# Nanobody substitutions against ribosomal RNA small subunit methyltransferase I

The target is ribosomal RNA small subunit methyltransferase I from the Terrabacteria group.

Target sequence: MSTLFVVATPIGNLEDVSARALRVLGEVGAIAAEDTRVTARLLARHGIRKPLISYRAPVERRGLPRVLSALDAGDVALVSDAGTPTLSDPGDALVGAAWAAGHKVVPIPGPSAIAAALSVAGLGGPGFTFIGYLPRKPGEMRRLLATLADDPKPTVAFESPYRIKRSLAVVDEVLPDRPLALARELTKVHEQVLRGTAAEVASALGDNVRGEITLVIGGKTKG

Starting nanobody, numbered sequentially along the chain: AVQLQASGGGFVQPGGSLRLSCAASGFTVDDYTMGWFRQAPGKEREFVSAILAFVDYAYYADSVKGRFTISRDNSKNTVYLQMNSLRAEDTATYYCAALDPYGNYRNFNTNAEYWGQGTQVTVSS

The two are predicted to dock like this:
């Protein structure tokens, strides 16, 4: 029996790595990483040398036996490319397998784009829903937004910079008066948080959108 | 209805081989951690091997490592135990079992959801 440490990493600013995350990454026998190149850069900054095991969709089933074998030999850390692992898969299958194999699973808290965006959105409600990435197809997007029309909870989603303008246009079509918060480049030099309706946020974004986007769609308010 | 049907037991000389089969109905074997247990007369049922749900990863009792191999054939909904280099100490009734997909294999013996009928393996010179 070993421990799988689920370790949160920075979402854009390397200063955001915790002291406990660094200690654990330096003590484990191996690190399961989504993109080993991304993880290697973080480790190199802090003088950490460890075996890296790639654990990345679509090949996550091939990585599971390798990580389980490493867990049988000692402690392993699981990291994603940024933020908290398992929130947008692929790490969830590994966590489940580690539990099934009788290992301990321990979180090492840290950065999350979801938590960061919610904390500054001013769109709190009776909880929230995280739905991963917004649907790519407009029909699916319209159906999703229709389910939100009467929902009092805010909804948090990721979106690519390349699709955000199209997604906002659909939000404007279906929920024209719904307050949004859009967070991009969180923790980075060009950090931006925009609040308003879909039309207002789209106008404020300008033409050259870069960076990963976290969108908070406010819940329906009374009255 | 859920059923597990273990078969393939028999008489074999030391050093010989047998393959046990555990055919499942009423659930998909890939969705469960599947295992083999054995019980000799007058002894408690002991863990032999398990293969985890959703992943082809296996655990073995120290007494059988290197000699036994568990495997799963999803097309036949069947789990196998290939037993090589058999010894007199391997003589027992062998049972297959299913642990629900959220279970921990270290607690398999006490938490298994379904058990099959046993199949006898006798290793004798």
């Amino acid at each position: 029996m070993s421990t799988l440490f689920v370790v949160a990493t920075p979402i854009g600013n390397l200063e955001d790595v915790s002291a406990r995350a660094l200690r654990v990454l330096g003590e484990v026998g191996a690190i399961a990483a989504e993109d080993t190149r991304v993880t290697a850069r973080l480790l190199a900054r802090h003088g950490i040398r460890k075996p890296l095991i790639s654990y990345r969709a679509p090949v996550e089933r091939r990585g599971l036996p390798r990580v389980l074998s490493a867990l049988d030999a000692g402690d392993v850390a699981l990291v994603s490319d940024a933020g908290t692992p398992t929130l947008s898969d692929p790490g969830d299958a590994l966590v489940g397998a580690a539990w099934a194999a009788g290992h301990k699973v321990v979180p090492i808290p840290g950065p999350s784009a979801i938590a960061a965006a919610l904390s500054v959105a001013g769109l709190g409600g009776p909880g929230f829903t995280f739905i991963g990435y917004l649907p790519r197809k407009p029909g699916e997007m319209r159906r999703l937004l229709a389910t939100l029309a009467d929902d009092p909870k805010p909804t948090v989603a990721f979106e690519s910079p390349y699709r955000i303008k199209r997604s906002l246009a659909v939000v404007d079509e279906v929920l024209p008066d719904r307050p949004l918060a859009l967070a991009r480049e969180l923790t980075k030099v060009h950090e931006q948080v925009l609040r308003g309706t879909a039309a207002e946020v789209a106008s404020a974004l300008g033409d050259n959108v870069r960076g990963e986007i976290t969108l908070v769609i406010g819940g329906k308010t009374k009255g | 209805a859920v059923q597990l049907q273990a078969s393939g037991g028999g008489f074999v000389q030391p050093g010989g081989s047998l393959r046990l089969s555990c055919a499942a109905s009423g659930f998909t074997v890939d969705d469960y951690t599947m295992g083999w247990f054995r019980q000799a007369p007058g002894k408690e049922r002991e863990f032999v091997s398990a293969i985890l749900a959703f992943v082809d990863y296996a655990y073995y009792a120290d007494s059988v490592k290197g000699r036994f191999t568990i495997s799963r054939d999803n097309s036949k909904n069947t789990v196998y135990l290939q037993m090589n280099s058999l010894r007199a100490e391997d003589t027992a009734t062998y049972y297959c079992a299913a642990l629900d997909p959220y279970g921990n294999y270290r607690n398999f013996n006490t938490n298994a959801e379904y058990w099959g009928q046993g199949t006898q393996v006798t290793v004798s010179s």

All structures and effects on binding described here come from computation, and none is measured.

## Variant 1: Phe54→Lys

The binder's Phe54, in CDR2, forms a backbone hydrogen bond to target Arg61. What does lysine do here?

Result: Predicted binding improves, and this becomes the working design. Lys54 has no stable target contact, and the binder loses contacts with target Met1 and Ala101, so the contacts do not explain the gain.

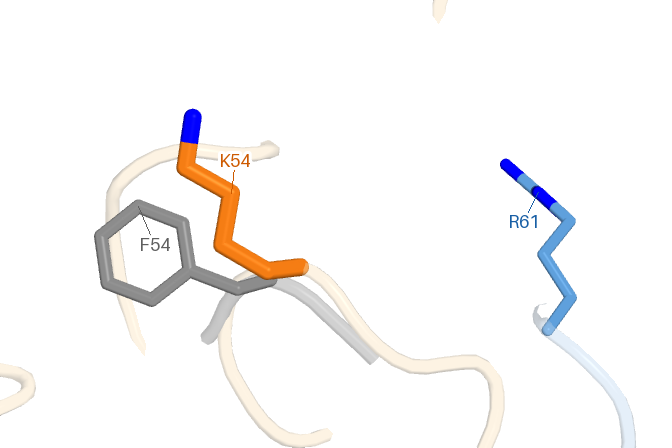
Phe54→Lys near target Arg61, with the old side chain gray, the new one orange and target residues blue. In every panel, a dashed line is a polar contact in that particular model; some don't hold up in repeat predictions, and the text doesn't count them.

## Variant 2: Tyr57→Asn and Tyr105→Val

Binder Tyr57 (CDR2) lies against target Pro65, Leu68, Ser69 and Asp72, hydrogen-bonding to Asp72 and the Ser69 backbone. Binder Tyr105 (CDR3) touches target Ala101 and bonds backbone to backbone with Ala100. How do smaller replacements fare?

Result: The variant ranks far lower. Val105 keeps its predecessor's contacts, while Asn57 loses target Asp72, making position 57 the likelier cause.

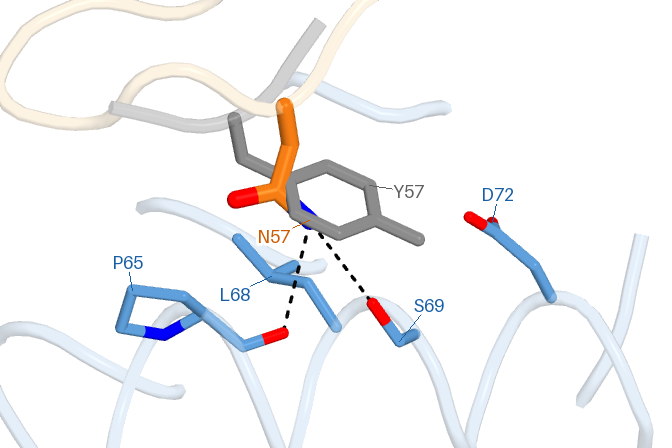
Tyr57→Asn beside target Pro65, Leu68, Ser69 and Asp72.

## Variant 3: Tyr105→Trp

Binder Tyr105 meets target Ala100 and Ala101 at a helix end. What follows from enlarging its ring system?

Result: Predicted affinity falls. Trp105 keeps those contacts and adds a hydrogen bond to the backbone of target Ala101. The bulk may carry a cost that the contacts do not reveal.

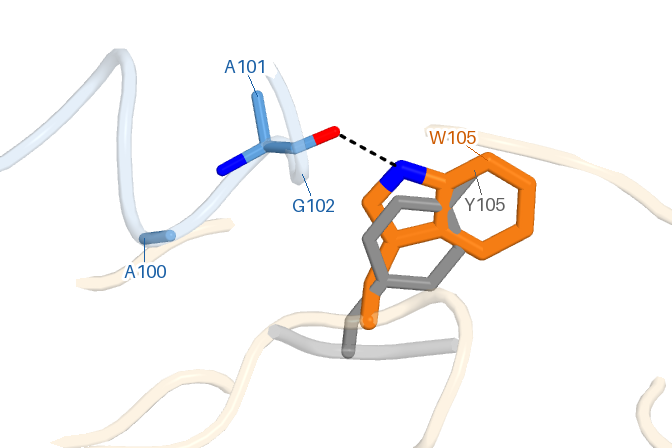
Tyr105→Trp with target Ala100, Ala101 and Gly102.

## Variant 4: Phe108→Met

Binder Phe108, in CDR3, has no lasting target contact. Does methionine change anything?

Result: Predicted binding is essentially unchanged, and Phe108 stays. Met108 also remains off the target, and added contacts at binder Leu52 and Asn104 bring no evident benefit.

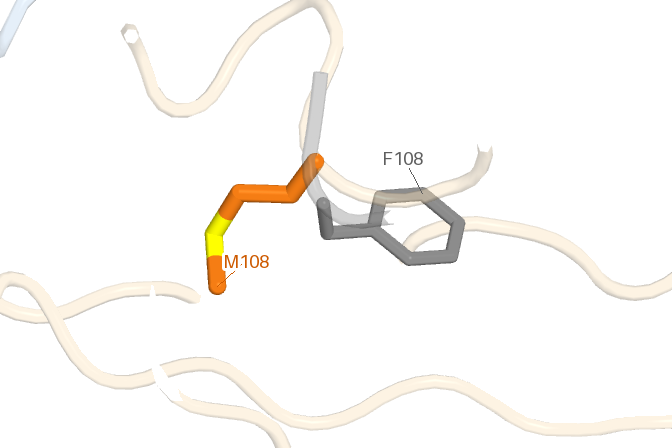
Phe108→Met, with no target residue close enough to draw.

## Variant 5: Tyr57→Asn

Binder Tyr57 spans the target helix from Pro65 to Asp72. What does asparagine do on its own?

Result: It is predicted to weaken binding greatly. Asn57 touches target Leu68 and hydrogen-bonds to Ser69 and the Pro65 backbone, but loses Asp72. A short amide apparently cannot replace the ring's surface and reach.

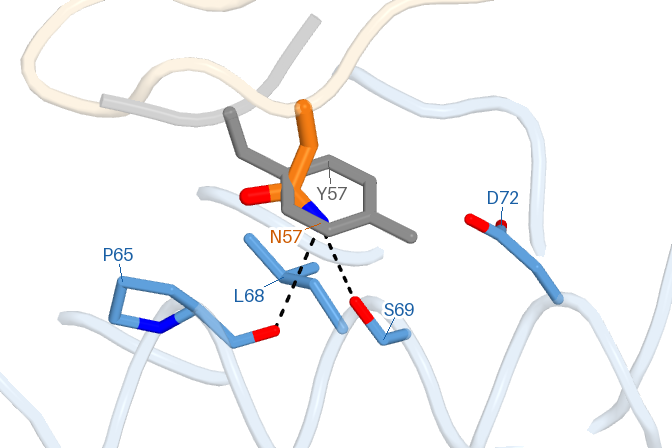
Tyr57→Asn against target Pro65, Leu68, Ser69 and Asp72.

## Variant 6: Val55→Trp

Binder Val55, in CDR2, rests on target Leu64, Pro65 and Leu68. How does tryptophan fare on this nonpolar patch?

Result: It ranks lower. Trp55 keeps target Leu64 but trades Pro65 and Leu68 for Glu60, Arg61 and Ala93, which suggests it is too large for valine's place.

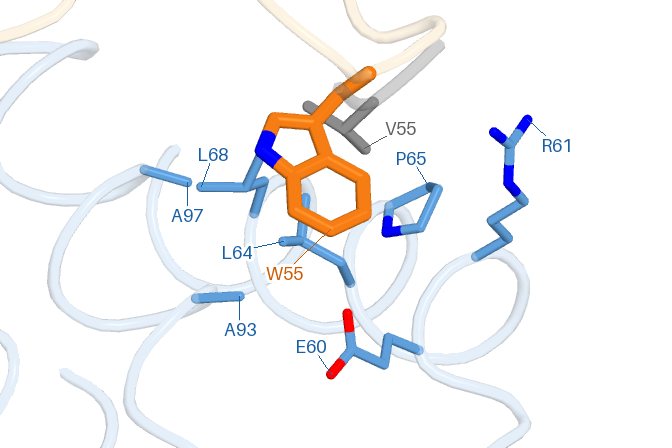
Val55→Trp among target Glu60, Arg61, Leu64, Pro65, Leu68 and Ala93.

## Variant 7: Tyr57→His and Tyr105→Trp

Binder Tyr57 bonds to target Ser69 and Asp72, and binder Tyr105 to target Ala100. What if both take different rings?

Result: Predicted binding is reduced. His57 still bonds to target Asp72 but loses Pro65 and the Ser69 backbone bond. Trp105 makes the same contacts as in variant 3, so either substitution may contribute.

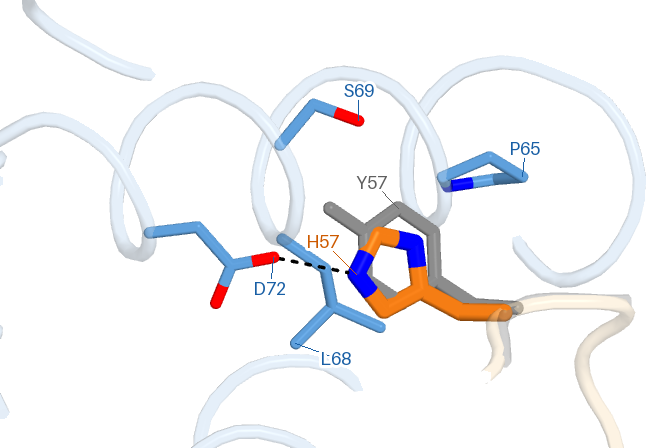
Tyr57→His with target Pro65, Leu68, Ser69 and Asp72.

## Variant 8: Asp30→Ser and Lys54→Phe

Neither binder Asp30 (CDR1) nor Lys54 consistently touches the target. What happens when serine accompanies a return to phenylalanine?

Result: The pair is predicted to impair binding. Ser30 stays off the target, and Phe54 only grazes target Glu60. This agrees with variant 1's preference for lysine, though serine's share is unknown.

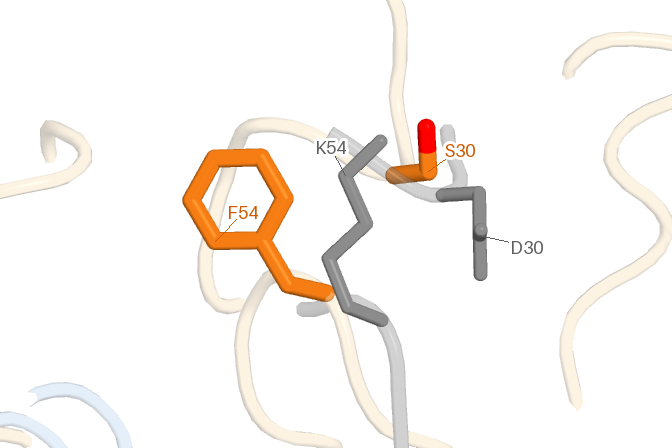
Lys54→Phe and Asp30→Ser, with no target residue near enough to show.

## Variant 9: Leu52→Ile and Val55→Ile

In CDR2, binder Leu52 touches target Ala100, while binder Val55 covers target Leu64, Pro65 and Leu68. How does isoleucine do at both?

Result: Predicted affinity falls sharply, and the binder cannot be placed reliably. Both positions remain nonpolar, so shape probably matters, but neither substitution is isolated.

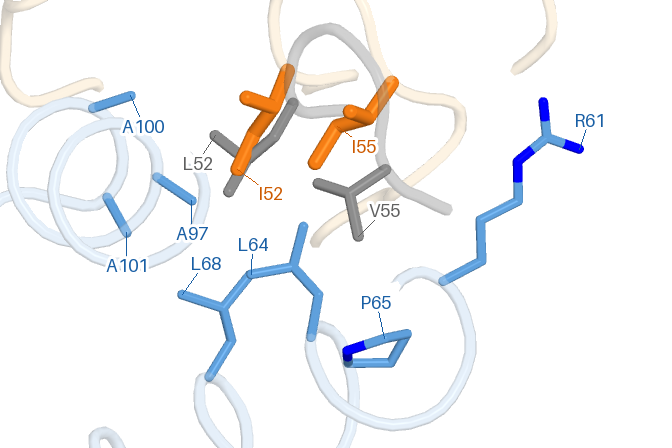
Leu52→Ile and Val55→Ile near target Leu64, Pro65, Leu68 and Ala100.

## Variant 10: Asp56→Glu and Tyr57→Met

Binder Asp56 (CDR2) brushes target Arg61 and Pro65, and its neighbor Tyr57 bonds to target Ser69 and Asp72. What do a longer acid and a flexible methionine bring?

Result: The variant ranks far lower, with no dependable model of the complex. Methionine lacks tyrosine's ring and hydroxyl, a plausible cause, although Glu56 may contribute.

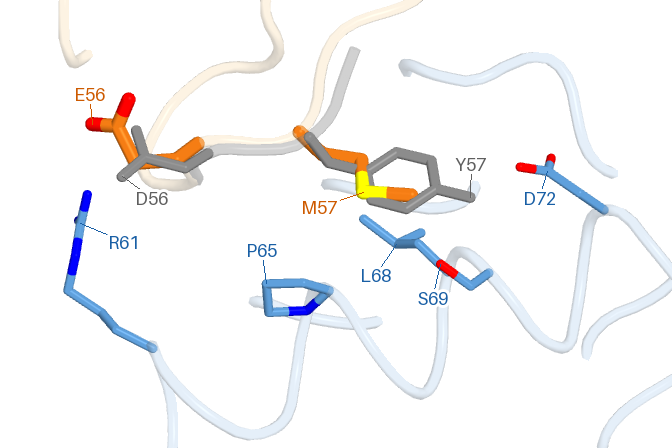
Asp56→Glu and Tyr57→Met near target Arg61, Pro65, Leu68, Ser69 and Asp72.

## Variant 11: Tyr57→His and Arg106→Tyr

Binder Tyr57 lines the target helix bearing Asp72, while binder Arg106 (CDR3) skims target Met1, Ala101 and Gly102. How does this pairing compare?

Result: Predicted binding is greatly reduced, and the binder's placement is uncertain. His57 also appears in the milder loss of variant 7, so Tyr106 may add a penalty.

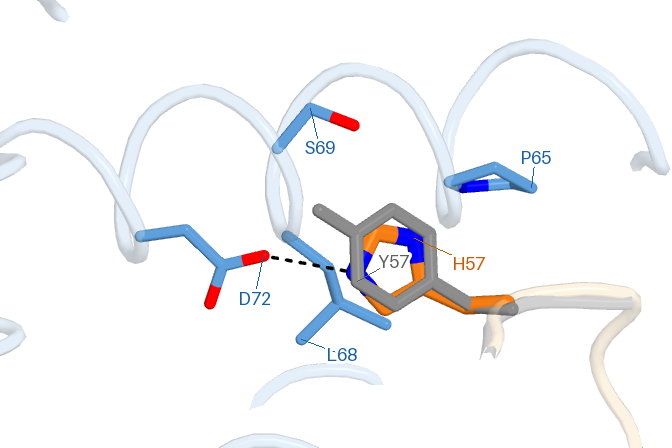
Tyr57→His alongside target Pro65, Leu68, Ser69 and Asp72.

## Variant 12: Tyr57→Ser

Binder Tyr57 offers a ring and a hydroxyl to target Pro65, Leu68, Ser69 and Asp72. What happens with serine, which keeps only a hydroxyl?

Result: The substitution is predicted to impair binding severely. No reliable arrangement emerges; serine is probably too short to bridge these residues.

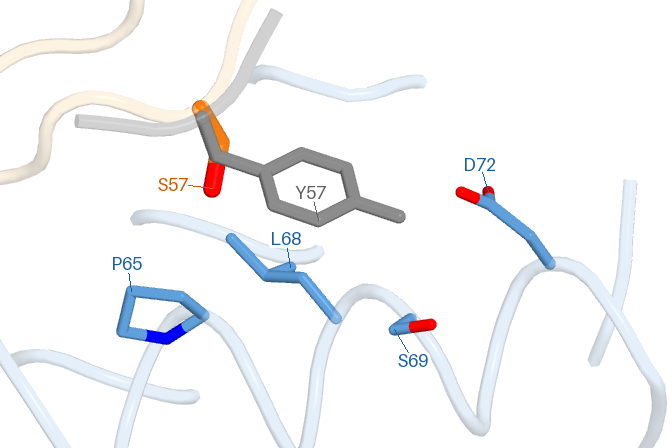
Tyr57→Ser facing target Pro65, Leu68, Ser69 and Asp72.

## Variant 13: Asp100→Ser

Binder Asp100, in CDR3, makes no persistent target contact. Does a small neutral residue make a difference?

Result: Predicted affinity rises, and Ser100 joins Lys54 in the working design. Serine also stays off the target, but binder Leu52 gains target Leu68 and binder Asn104 gains target Ala100. The effect may be indirect, though similar gains do not help variant 4.

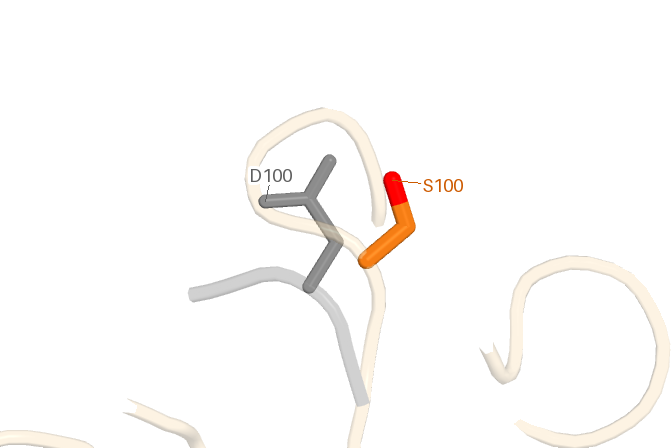
Asp100→Ser, with no target residue within drawing range.

## Variant 14: Leu52→Gln

Binder Leu52 now sits against target Leu68, Ala100 and Ala101. How does a polar side chain of similar size fare?

Result: It ranks far lower, and the modelled complex becomes unreliable. These nonpolar target side chains offer an amide no hydrogen-bond partner, which likely makes burying it costly.

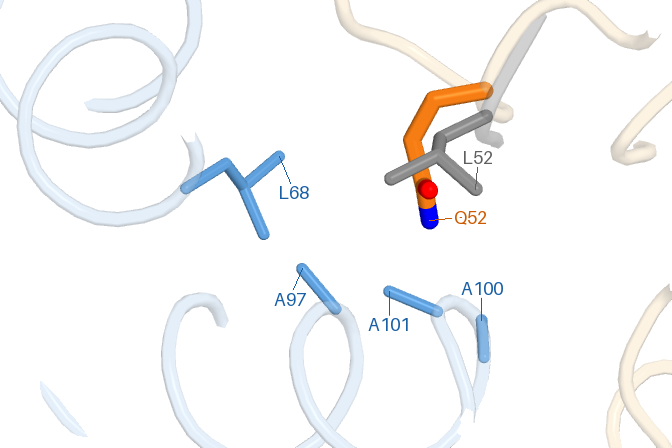
Leu52→Gln among target Leu68, Ala97, Ala100 and Ala101.

## Variant 15: Gly103→Tyr and Asn104→Pro

In CDR3, binder Gly103 lightly touches target Ala100, and binder Asn104 rests against target Ala100 and Gly102. What do tyrosine and proline do here?

Result: Together they are predicted to strengthen binding, and both enter the working design. Tyr103 only brushes target Ala100, Pro104 keeps just target Gly102, and binder Leu52 loses target Leu68. Contacts do not explain the gain; a stiffer loop might, but neither substitution can be credited alone.

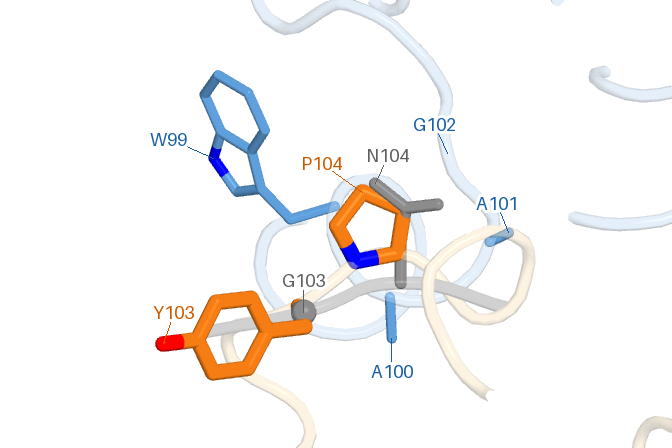
Gly103→Tyr and Asn104→Pro near target Trp99, Ala100, Ala101 and Gly102.

## Variant 16: Leu52→Val and Pro104→Gly

Binder Leu52 contacts target Ala100 and Ala101, and binder Pro104 meets target Gly102. What follows from shrinking both?

Result: Predicted binding is reduced. Val52 merely grazes target Ala97 and Ala100, and Gly104 skims target Trp99, Ala100 and Gly102. Shorter reach, a looser loop or both could be responsible.

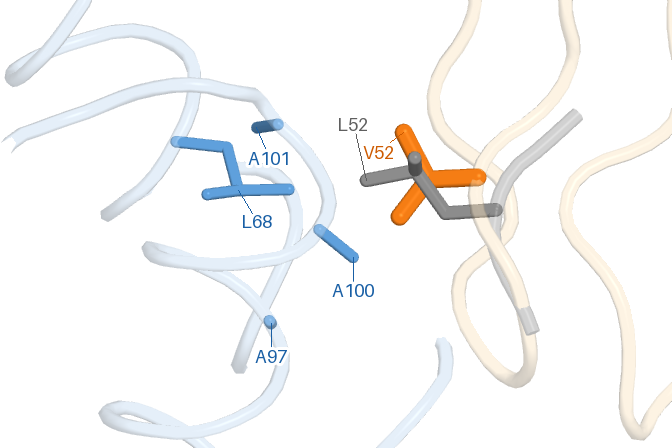
Leu52→Val with target Leu68, Ala97, Ala100 and Ala101.

## What this target wants from a binder

The best design carries Phe54→Lys, Asp100→Ser, Gly103→Tyr and Asn104→Pro. It ranks far higher than the start, and its interface is predicted with confidence.

Final sequence: AVQLQASGGGFVQPGGSLRLSCAASGFTVDDYTMGWFRQAPGKEREFVSAILAKVDYAYYADSVKGRFTISRDNSKNTVYLQMNSLRAEDTATYYCAALSPYYPYRNFNTNAEYWGQGTQVTVSS

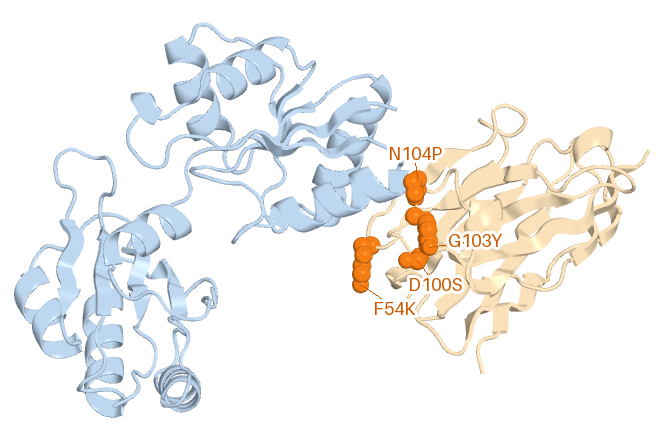
The final complex, with the target pale blue, the binder pale orange and side chains that differ from the start as orange spheres.

The predictions favor a CDR2 fitted closely to the target's helical surface. Binder position 57 does best with tyrosine, which lies along target Pro65, Leu68 and Ser69 and bonds to Asp72. Leucine at binder position 52 suits target Ala100 and Ala101, and compact valine at 55 suits target Leu64, Pro65 and Leu68. Binder Tyr59, never varied, also bonds to target Asp72.

In CDR3, the predictions favor keeping Tyr105, with its backbone bond to target Ala100, preceded by the Tyr103 and Pro104 pair. They also favor binder Lys54 and Ser100, although neither holds the target directly. They disfavor short polar residues at 57, glutamine at 52, tryptophan at 55 or 105, and paired isoleucines at 52 and 55. Extra contacts alone are no guarantee of better predicted binding.